A tyrosine on one of the helices of the target, a PhoU domain-containing protein from Eubacteriales, lay at the centre of the site covered by the starting nanobody. Structures and outcomes here were all computed, with designs judged by a predicted interface score and no affinity measured.

Target sequence: MYDIRDVLSKGIEVAKKKRAIYEKIKENSGDVRVRMMVQVMIIAVDTDIKHYQNMIANITDEMAEAIDFGTYDKISSLVNQFSRLFTAPQIRDRKILLDYAIEIEKSIYALLVDIKGRLVTSELITSSISYYVLIEMIETKQAFITELEAFKQIQNTT

Starting nanobody, numbered sequentially along the chain: QVQLVESGGGSVQAGGSLRLSCAASGVTFRIRYMGWFRQAPGKQREFVAAIGVKSGSTYYADSVKGRFTITRDNAKNTMYLQMDSLKPEDTAVYYCNAYVRLDSYRYRVYWGQGTQVTVSS

The two are predicted to dock like this:
Amino acid sequence: MYDIRDVLSKGIEVAKKKRAIYEKIKENSGDVRVRMMVQVMIIAVDTDIKHYQNMIANITDEMAEAIDFGTYDKISSLVNQFSRLFTAPQIRDRKILLDYAIEIEKSIYALLVDIKGRLVTSELITSSISYYVLIEMIETKQAFITELEAFKQIQNTT
Amino acid sequence: QVQLVESGGGSVQAGGSLRLSCAASGVTFRIRYMGWFRQAPGKQREFVAAIGVKSGSTYYADSVKGRFTITRDNAKNTMYLQMDSLKPEDTAVYYCNAYVRLDSYRYRVYWGQGTQVTVSS
């Protein structure tokens, strides 16, 4: 049976694919400023992966509620479709890299909101841990997007 | 170690209002989210509302949106649920809970004892 830990594992899969794209961008770039910024993004991805792994390790069977197979199958399909869209873009400079990073984070944010909507019926949420994990993932992503957008504004004014 | 105490439950006629309180004590600085869940007799416990302690963001079940308002008083470590336009379907035991990060790796949910809300026709 599936539960929120399986959804977290899907989040790790997405994060690992994102990490691989950033590694490819770093490998292919001759611009040291692009490479340094990509490294910052890789560290952020590794932080997310560690966080999700820790949550999986610390959510007990008693805390976790089974996810209906049909619901989980739709979530798994959605994540797989999303993951097939990952491609390494041509990155000329830090500005293009930052725009790409913001766009991919917003896409992941939208994916998490969609997953939450599918897992969380308006009238039948029975597990507090599934709900809190989902909103924590969403809020963490929103905070990171806000941070990237603030950094973009600073770069534009200097 | 977080302890939660609900209060403010009671009986009210349909269309009436109640305000629930949930006072937190203990290691309250580690609370990430607080929320309300409810359980009617013979039914599974269901989500009602939640609030992020750091973010202030609020979340509501569709069945209570526009009628219920969750707030938090940081100074008192107390969460409130203002329940307006109450319906008989809102009759339940209401539980508050807190989602707590004990350290970098450990998470726990703490529950209150529950408070009865009864809405009569």

That tyrosine, the target's Tyr132, was surrounded by the binder's Tyr33, Phe37, Asn97 and Tyr99 and hydrogen-bonded to the backbone of Gly35. Beside it lay the target's nonpolar Ile129 and Ile135 and acidic Glu136 and Glu139, while the binder's CDR3 loop reached toward Asn54, Met55 and Asn58. Each design introduced replacements into the parent sequence, meaning the best binder up to that point.

The first design combined Y33V, K54R, R106N and Y107A, and it scored level with the parent sequence. In CDR1, Val33 still lay against the target's Tyr132, Ile135 and Glu136 but lost Glu139. Arg54 in CDR2 only grazed the target, Ala107 barely reached its Met55, and Asn106 hydrogen-bonded to its Asn54. Several other hydrogen bonds disappeared, perhaps offset by new packing from the binder's Arg32, Tyr59 and Arg101.

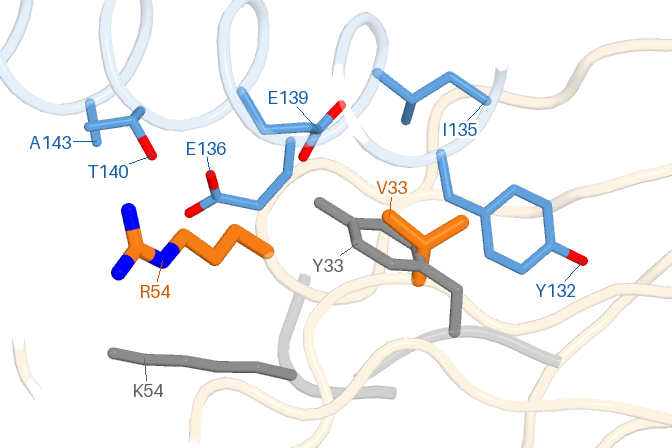
Y33V and K54R near Tyr132, Ile135, Glu136 and Glu139, with old side chains gray, new ones orange and target residues blue. Each close-up shows one of several predicted models, with close polar atoms joined by dashes; some don't hold up in repeat predictions, and the text doesn't count them.

Y33F alone left the score essentially unchanged. Phenylalanine covered the same target residues as tyrosine but had no hydroxyl to offer Glu139, so that hydrogen bond appeared dispensable here.

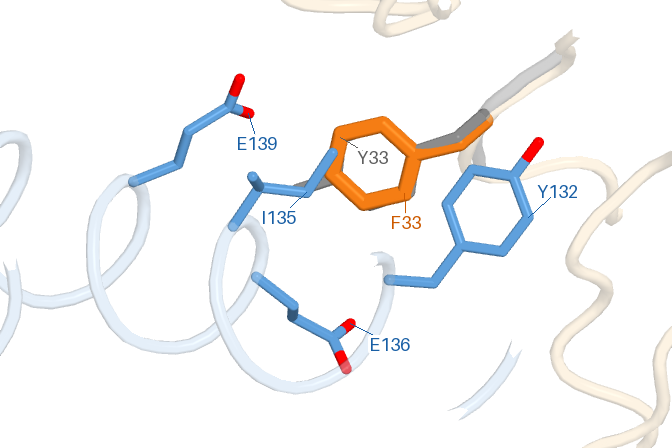
Y33F beside the target's Tyr132, Ile135, Glu136 and Glu139.

A design with S57D, Y99F, Y105L and Y107D was far inferior by the score. No reliable bound structure emerged. The replacements changed three contacting CDR3 tyrosines and put a negative charge at binder position 57, near the target's Glu139. Repulsion or lost packing may have contributed, but no replacement could be singled out.

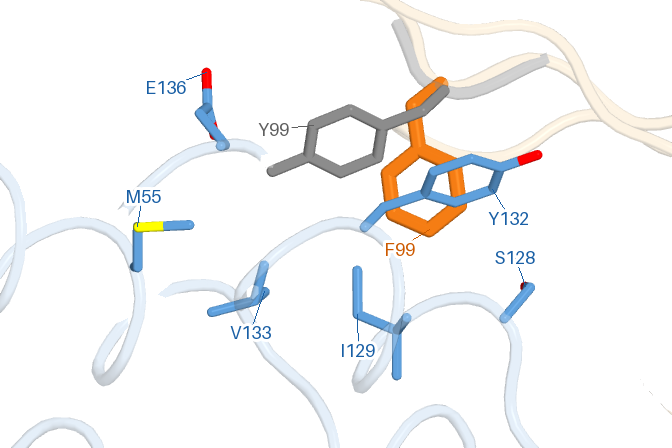
Y99F laid onto the parent's pose, near the target's Ile129, Tyr132 and Glu136.

T58K, Y105G, Y107N and R108Y together produced no appreciable change in score. The binder's Lys58 made no lasting contact, and the three new CDR3 residues only brushed the region around the target's Asn58 and Met63. New packing of the binder's Val109 on Ser128 may have helped compensate for the two lost tyrosines.

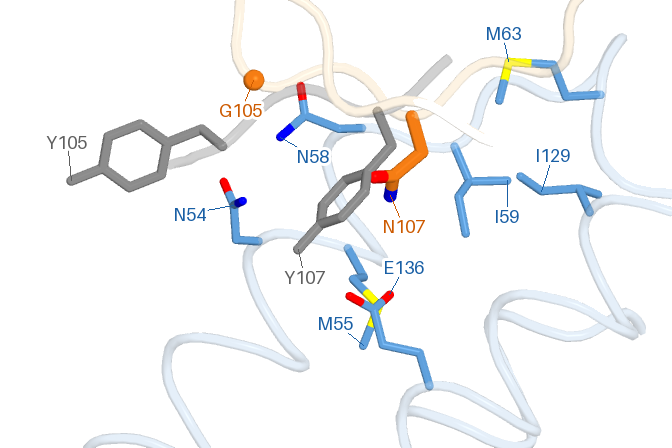
Y107N and Y105G near the target's Asn54, Met55, Asn58 and Met63.

By itself, Y99F was superior by the score and became the parent sequence. This CDR3 ring stayed against the target's Ile129 and Tyr132 while giving up its hydrogen bond to Glu136. The binder's Tyr33 switched its hydroxyl from Glu139 to Glu136, and the backbone of Tyr107 gained a hydrogen bond to Asn58. The benefit may have come from these neighbouring adjustments.

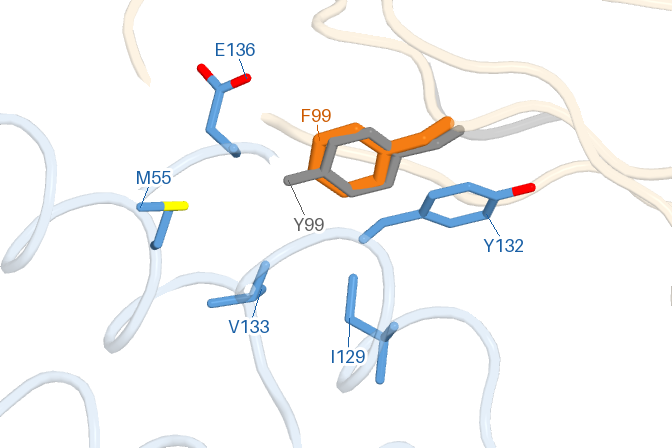
Y99F among the target's Ile129, Tyr132, Val133 and Glu136.

Adding A50G, S57N, F99L and Y105N gave a far inferior score. The complex could not be modelled with confidence. Two rings were removed, one from the target's Ile129 and Tyr132 and one from its Asn54, alongside two changes at marginal CDR2 contacts. Their separate effects were unresolved.

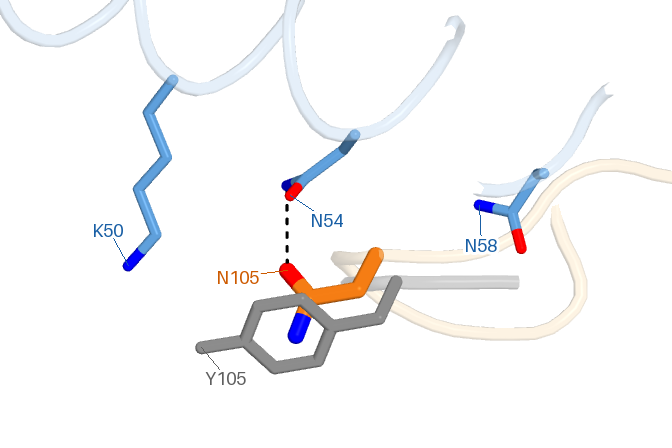
Y105N near the target's Lys50, Asn54 and Asn58.

Y33F, now alongside Phe99, proved inferior by the score. Its packing survived, but the hydrogen bond from position 33 to the target's Glu136 was lost, as was the backbone bond from Tyr107 to Asn58. With neither ring carrying a hydroxyl, the buried side of the carboxylate may have lacked a partner, which would explain why the same replacement had been harmless earlier.

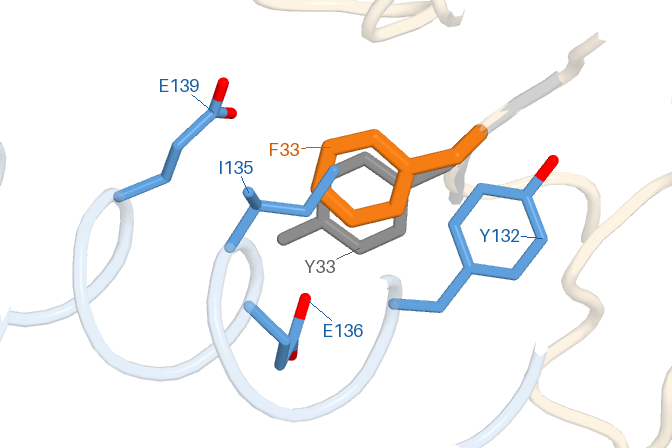
Y33F against the target's Tyr132, Ile135, Glu136 and Glu139.

The score rated Y33F with L102D, R106N and Y107P as superior, and all four were carried forward. Phe33 kept the familiar packing, and Asp102 stayed clear of the target. Asn106 settled against the target's Asn58, while Pro107 exchanged the tyrosine's contacts with His51, Met55 and Asn58 for nonpolar packing on Ile59 and Ile129. The binder's Tyr105 now hydrogen-bonded to His51, and its Arg101 formed a salt bridge with Glu136, possibly making up for the missing hydroxyls. Proline may also have stiffened the loop, though the gain belonged to the set as a whole.

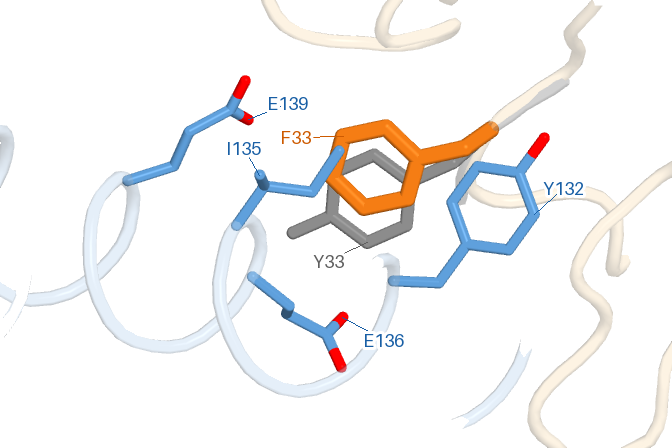
Y33F facing the target's Tyr132, Ile135, Glu136 and Glu139.

Introducing tyrosines through F33Y, F99Y, S104Y and P107Y made a design that was far inferior by the score. Tyr33 and Tyr99 regained hydrogen bonds to the target's Glu139 and Glu136, and Tyr104 scarcely met Asn58. Tyr107 returned to Met55, leaving Ile59 and Ile129, while the binder's Tyr105 lost His51 and Met55 and Asn106 lost Asn58. The restored hydrogen bonds apparently could not offset a looser CDR3.

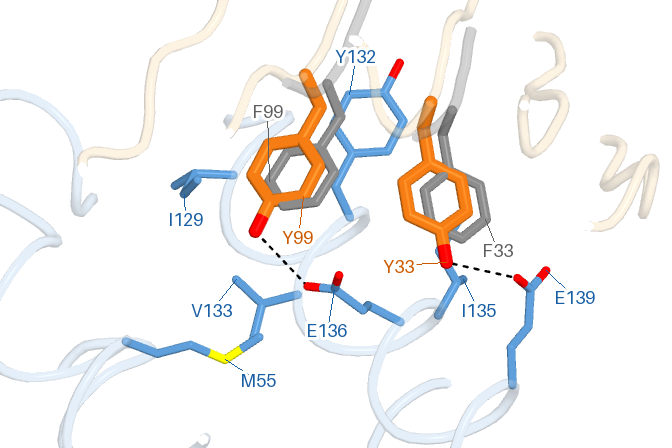
F33Y and F99Y near the target's Ile129, Tyr132, Glu136 and Glu139.

R108P also scored as far inferior to the parent sequence. Arginine at this CDR3 position had rested on the target's Met63, whereas the proline design had no dependable pose. Since tyrosine had been tolerated here in an earlier combination, the likelier problem was backbone strain from a second consecutive proline.

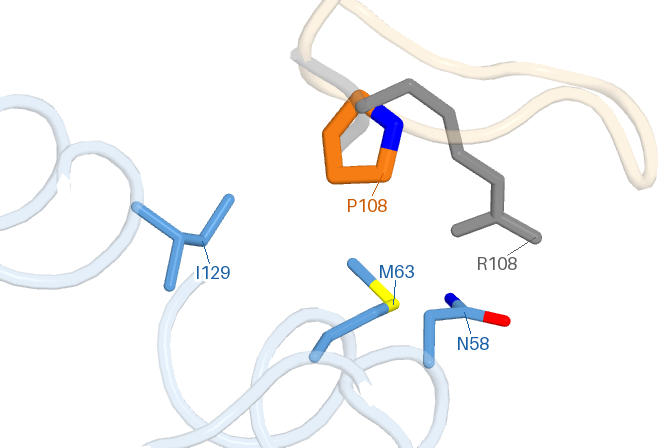
R108P laid onto the parent's pose, near the target's Asn58, Met63 and Ile129.

With F99W, the score was far inferior. Tryptophan touched the target's Ile129 and Tyr132 and hydrogen-bonded to Glu136, but no longer packed on Val133. Farther along the loop, Asn106 gained a hydrogen bond to Asn58, while Pro107 lost Ile59 and Arg108 lost Met63. The larger ring may have displaced CDR3.

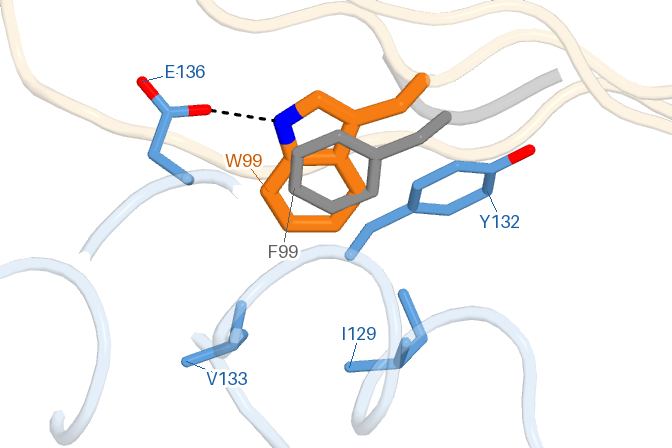
F99W beside the target's Ile129, Tyr132, Val133 and Glu136.

F99I likewise came out far inferior by the score. No trustworthy pose was obtained. Isoleucine is hydrophobic, but its short, branched shape probably could not fill the space a flat ring had occupied among the target's Ile129, Tyr132 and Val133.

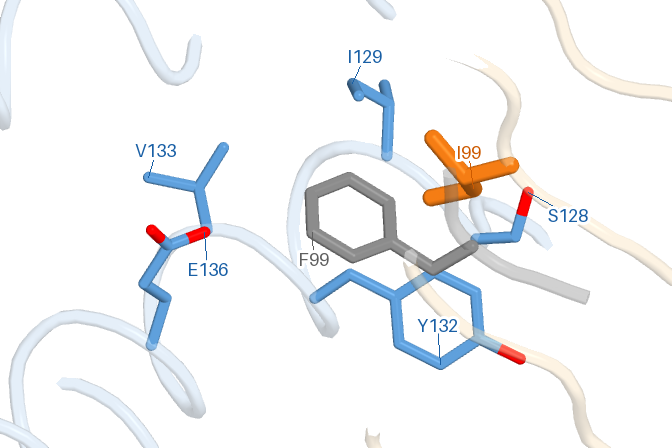
F99I near the target's Ile129, Tyr132, Val133 and Glu136.

R108Q was about equal to the parent sequence by the score and was not retained. Glutamine made only glancing contact with the target's Met63. Elsewhere, the binder's Tyr59 gained packing on Tyr131, and Arg32 lost its salt bridge to Glu136. Neither that bridge nor a charge at position 108 seemed essential in this setting.

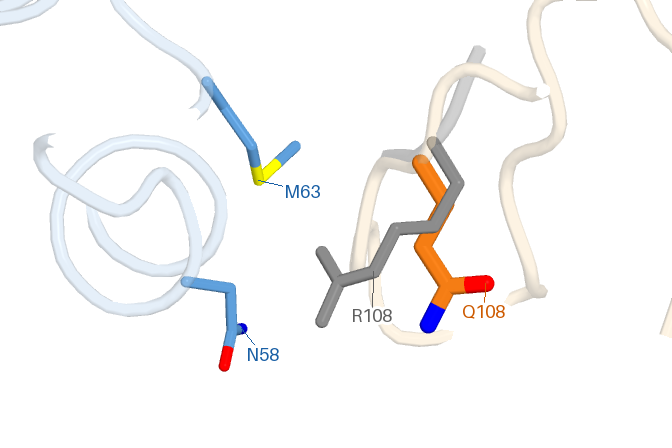
R108Q near the target's Asn58 and Met63.

The replacement F33M was far inferior by the score. The ring had spanned the target's Tyr132, Ile135, Glu136 and Glu139, and without it the binder's placement became uncertain. A flexible methionine may have supported this surface less well.

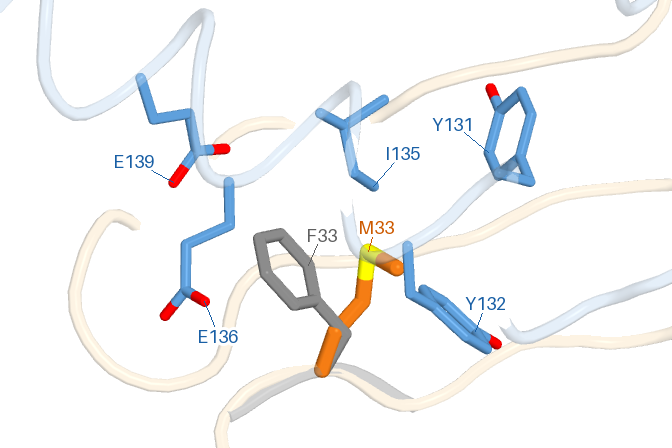
F33M laid onto the parent's pose, near the target's Tyr132, Ile135, Glu136 and Glu139.

F99Y on its own was superior by the score and entered the parent sequence. Tyrosine preserved the packing on the target's Ile129, Tyr132 and Val133 and added both packing and a hydrogen bond at Glu136. The binder's Phe37 also regained Tyr132. This reversed an earlier favorable replacement, plausibly because Phe33 could not supply the hydroxyl that Tyr33 had provided. It also suggested that Tyr99 alone was not responsible for the decline when four tyrosines were added together.

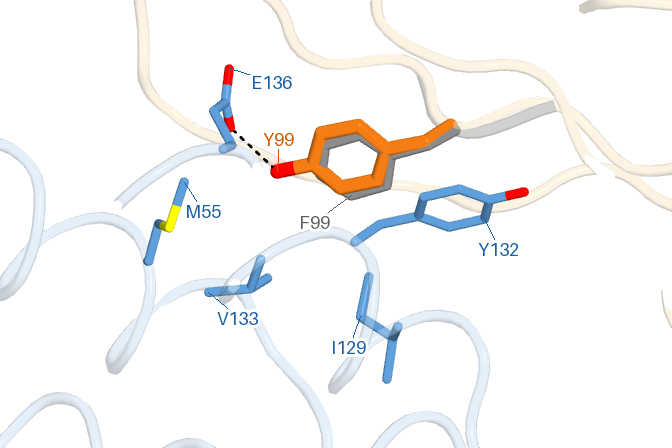
F99Y among the target's Ile129, Tyr132, Val133 and Glu136.

Repeated with Tyr99 present, F33M was inferior by the score. This time a pose was available, in which methionine touched the target's Tyr132 and Ile135 but neither glutamate, and the binder's Phe37 lost Tyr132. Reduced coverage was a plausible cause, although valine's earlier tolerance in combination showed that a ring was not always required.

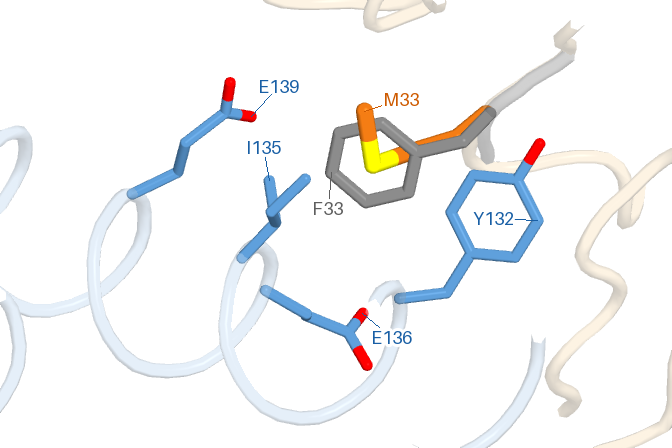
F33M beside the target's Tyr132, Ile135, Glu136 and Glu139.

Y105G yielded an inferior score. Tyrosine had packed on the target's His51 and Met55, hydrogen-bonded to His51 and bound Asn58 through its backbone, whereas glycine kept no stable contact. The binder's Arg108 also let go of Asn58 and Met63, although Asn106 gained a hydrogen bond to Asn58. Glycine had been tolerated in an earlier combination, so the ring may have mattered more in the remodelled loop.

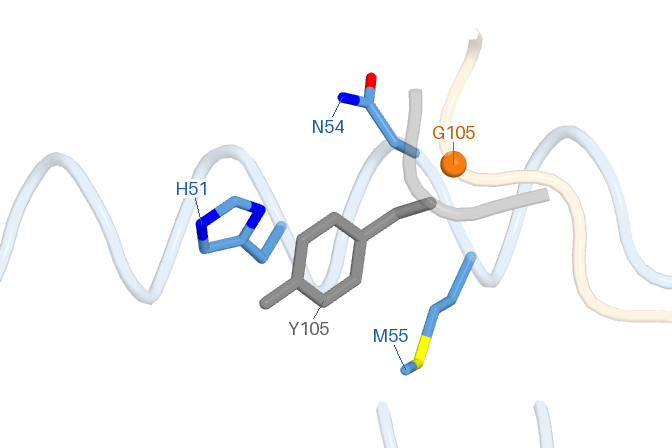
Y105G near the target's His51, Asn54 and Met55.

R32F was far inferior by the score. It removed the CDR1 salt bridge to the target's Glu136 and left no credible pose. Because that bridge had vanished harmlessly in the R108Q design, its loss was an incomplete explanation, and a hydrophobic ring may simply have fitted poorly beside the acidic patch.

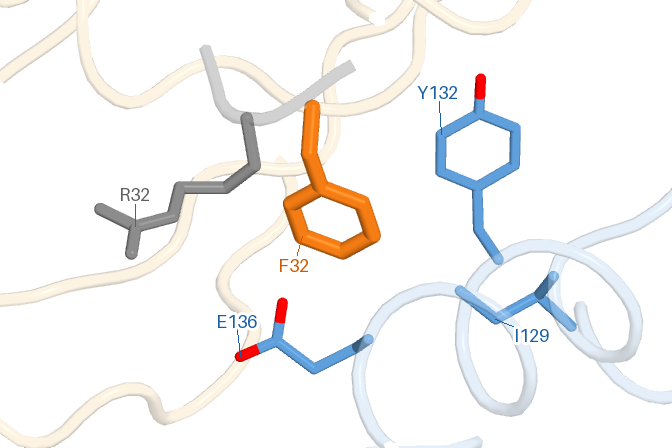
R32F near the target's Ile129, Tyr132 and Glu136.

The best design overall carried Y33F, L102D, R106N and Y107P, with position 99 back at its original tyrosine. It was far superior to the start by the score, and its interface was predicted with confidence.

Final sequence: QVQLVESGGGSVQAGGSLRLSCAASGVTFRIRFMGWFRQAPGKQREFVAAIGVKSGSTYYADSVKGRFTITRDNAKNTMYLQMDSLKPEDTAVYYCNAYVRDDSYNPRVYWGQGTQVTVSS

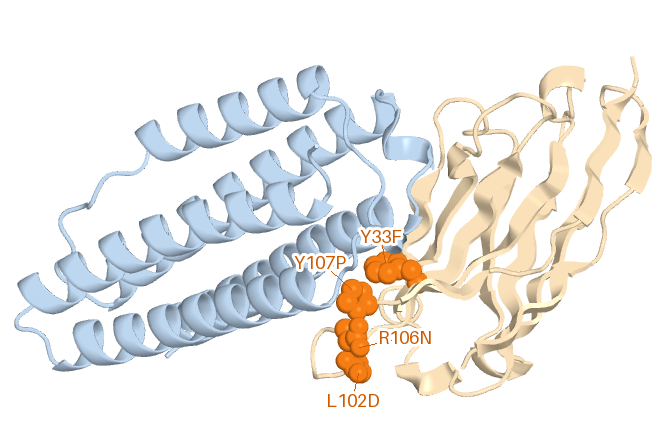
The final complex, with the target pale blue, the binder pale orange and side chains differing from the start shown as orange spheres.

The predictions favored enclosing the target's Tyr132 with single aromatic rings at binder positions 33 and 99, best as Phe33 with Tyr99, whose hydroxyl bonded to Glu136. Arg32 and Arg101 complemented that glutamate's charge, and Ser55 and Tyr59 donated hydrogen bonds to Glu139. Gly35, Asn97 and the framework's Phe37, Phe47 and Trp111 also contacted this helix but were never varied. In CDR3, the favored arrangement placed Tyr105 on the target's His51 and Met55, Asn106 on Asn58, and compact, nonpolar Pro107 against Ile59 and Ile129, although the last two were never tested alone. The predictions argued against methionine at binder position 33, tryptophan or isoleucine at 99, phenylalanine at 32, proline at 108 and glycine at 105 in the final loop, and against adding hydrogen bonds at the expense of CDR3 packing.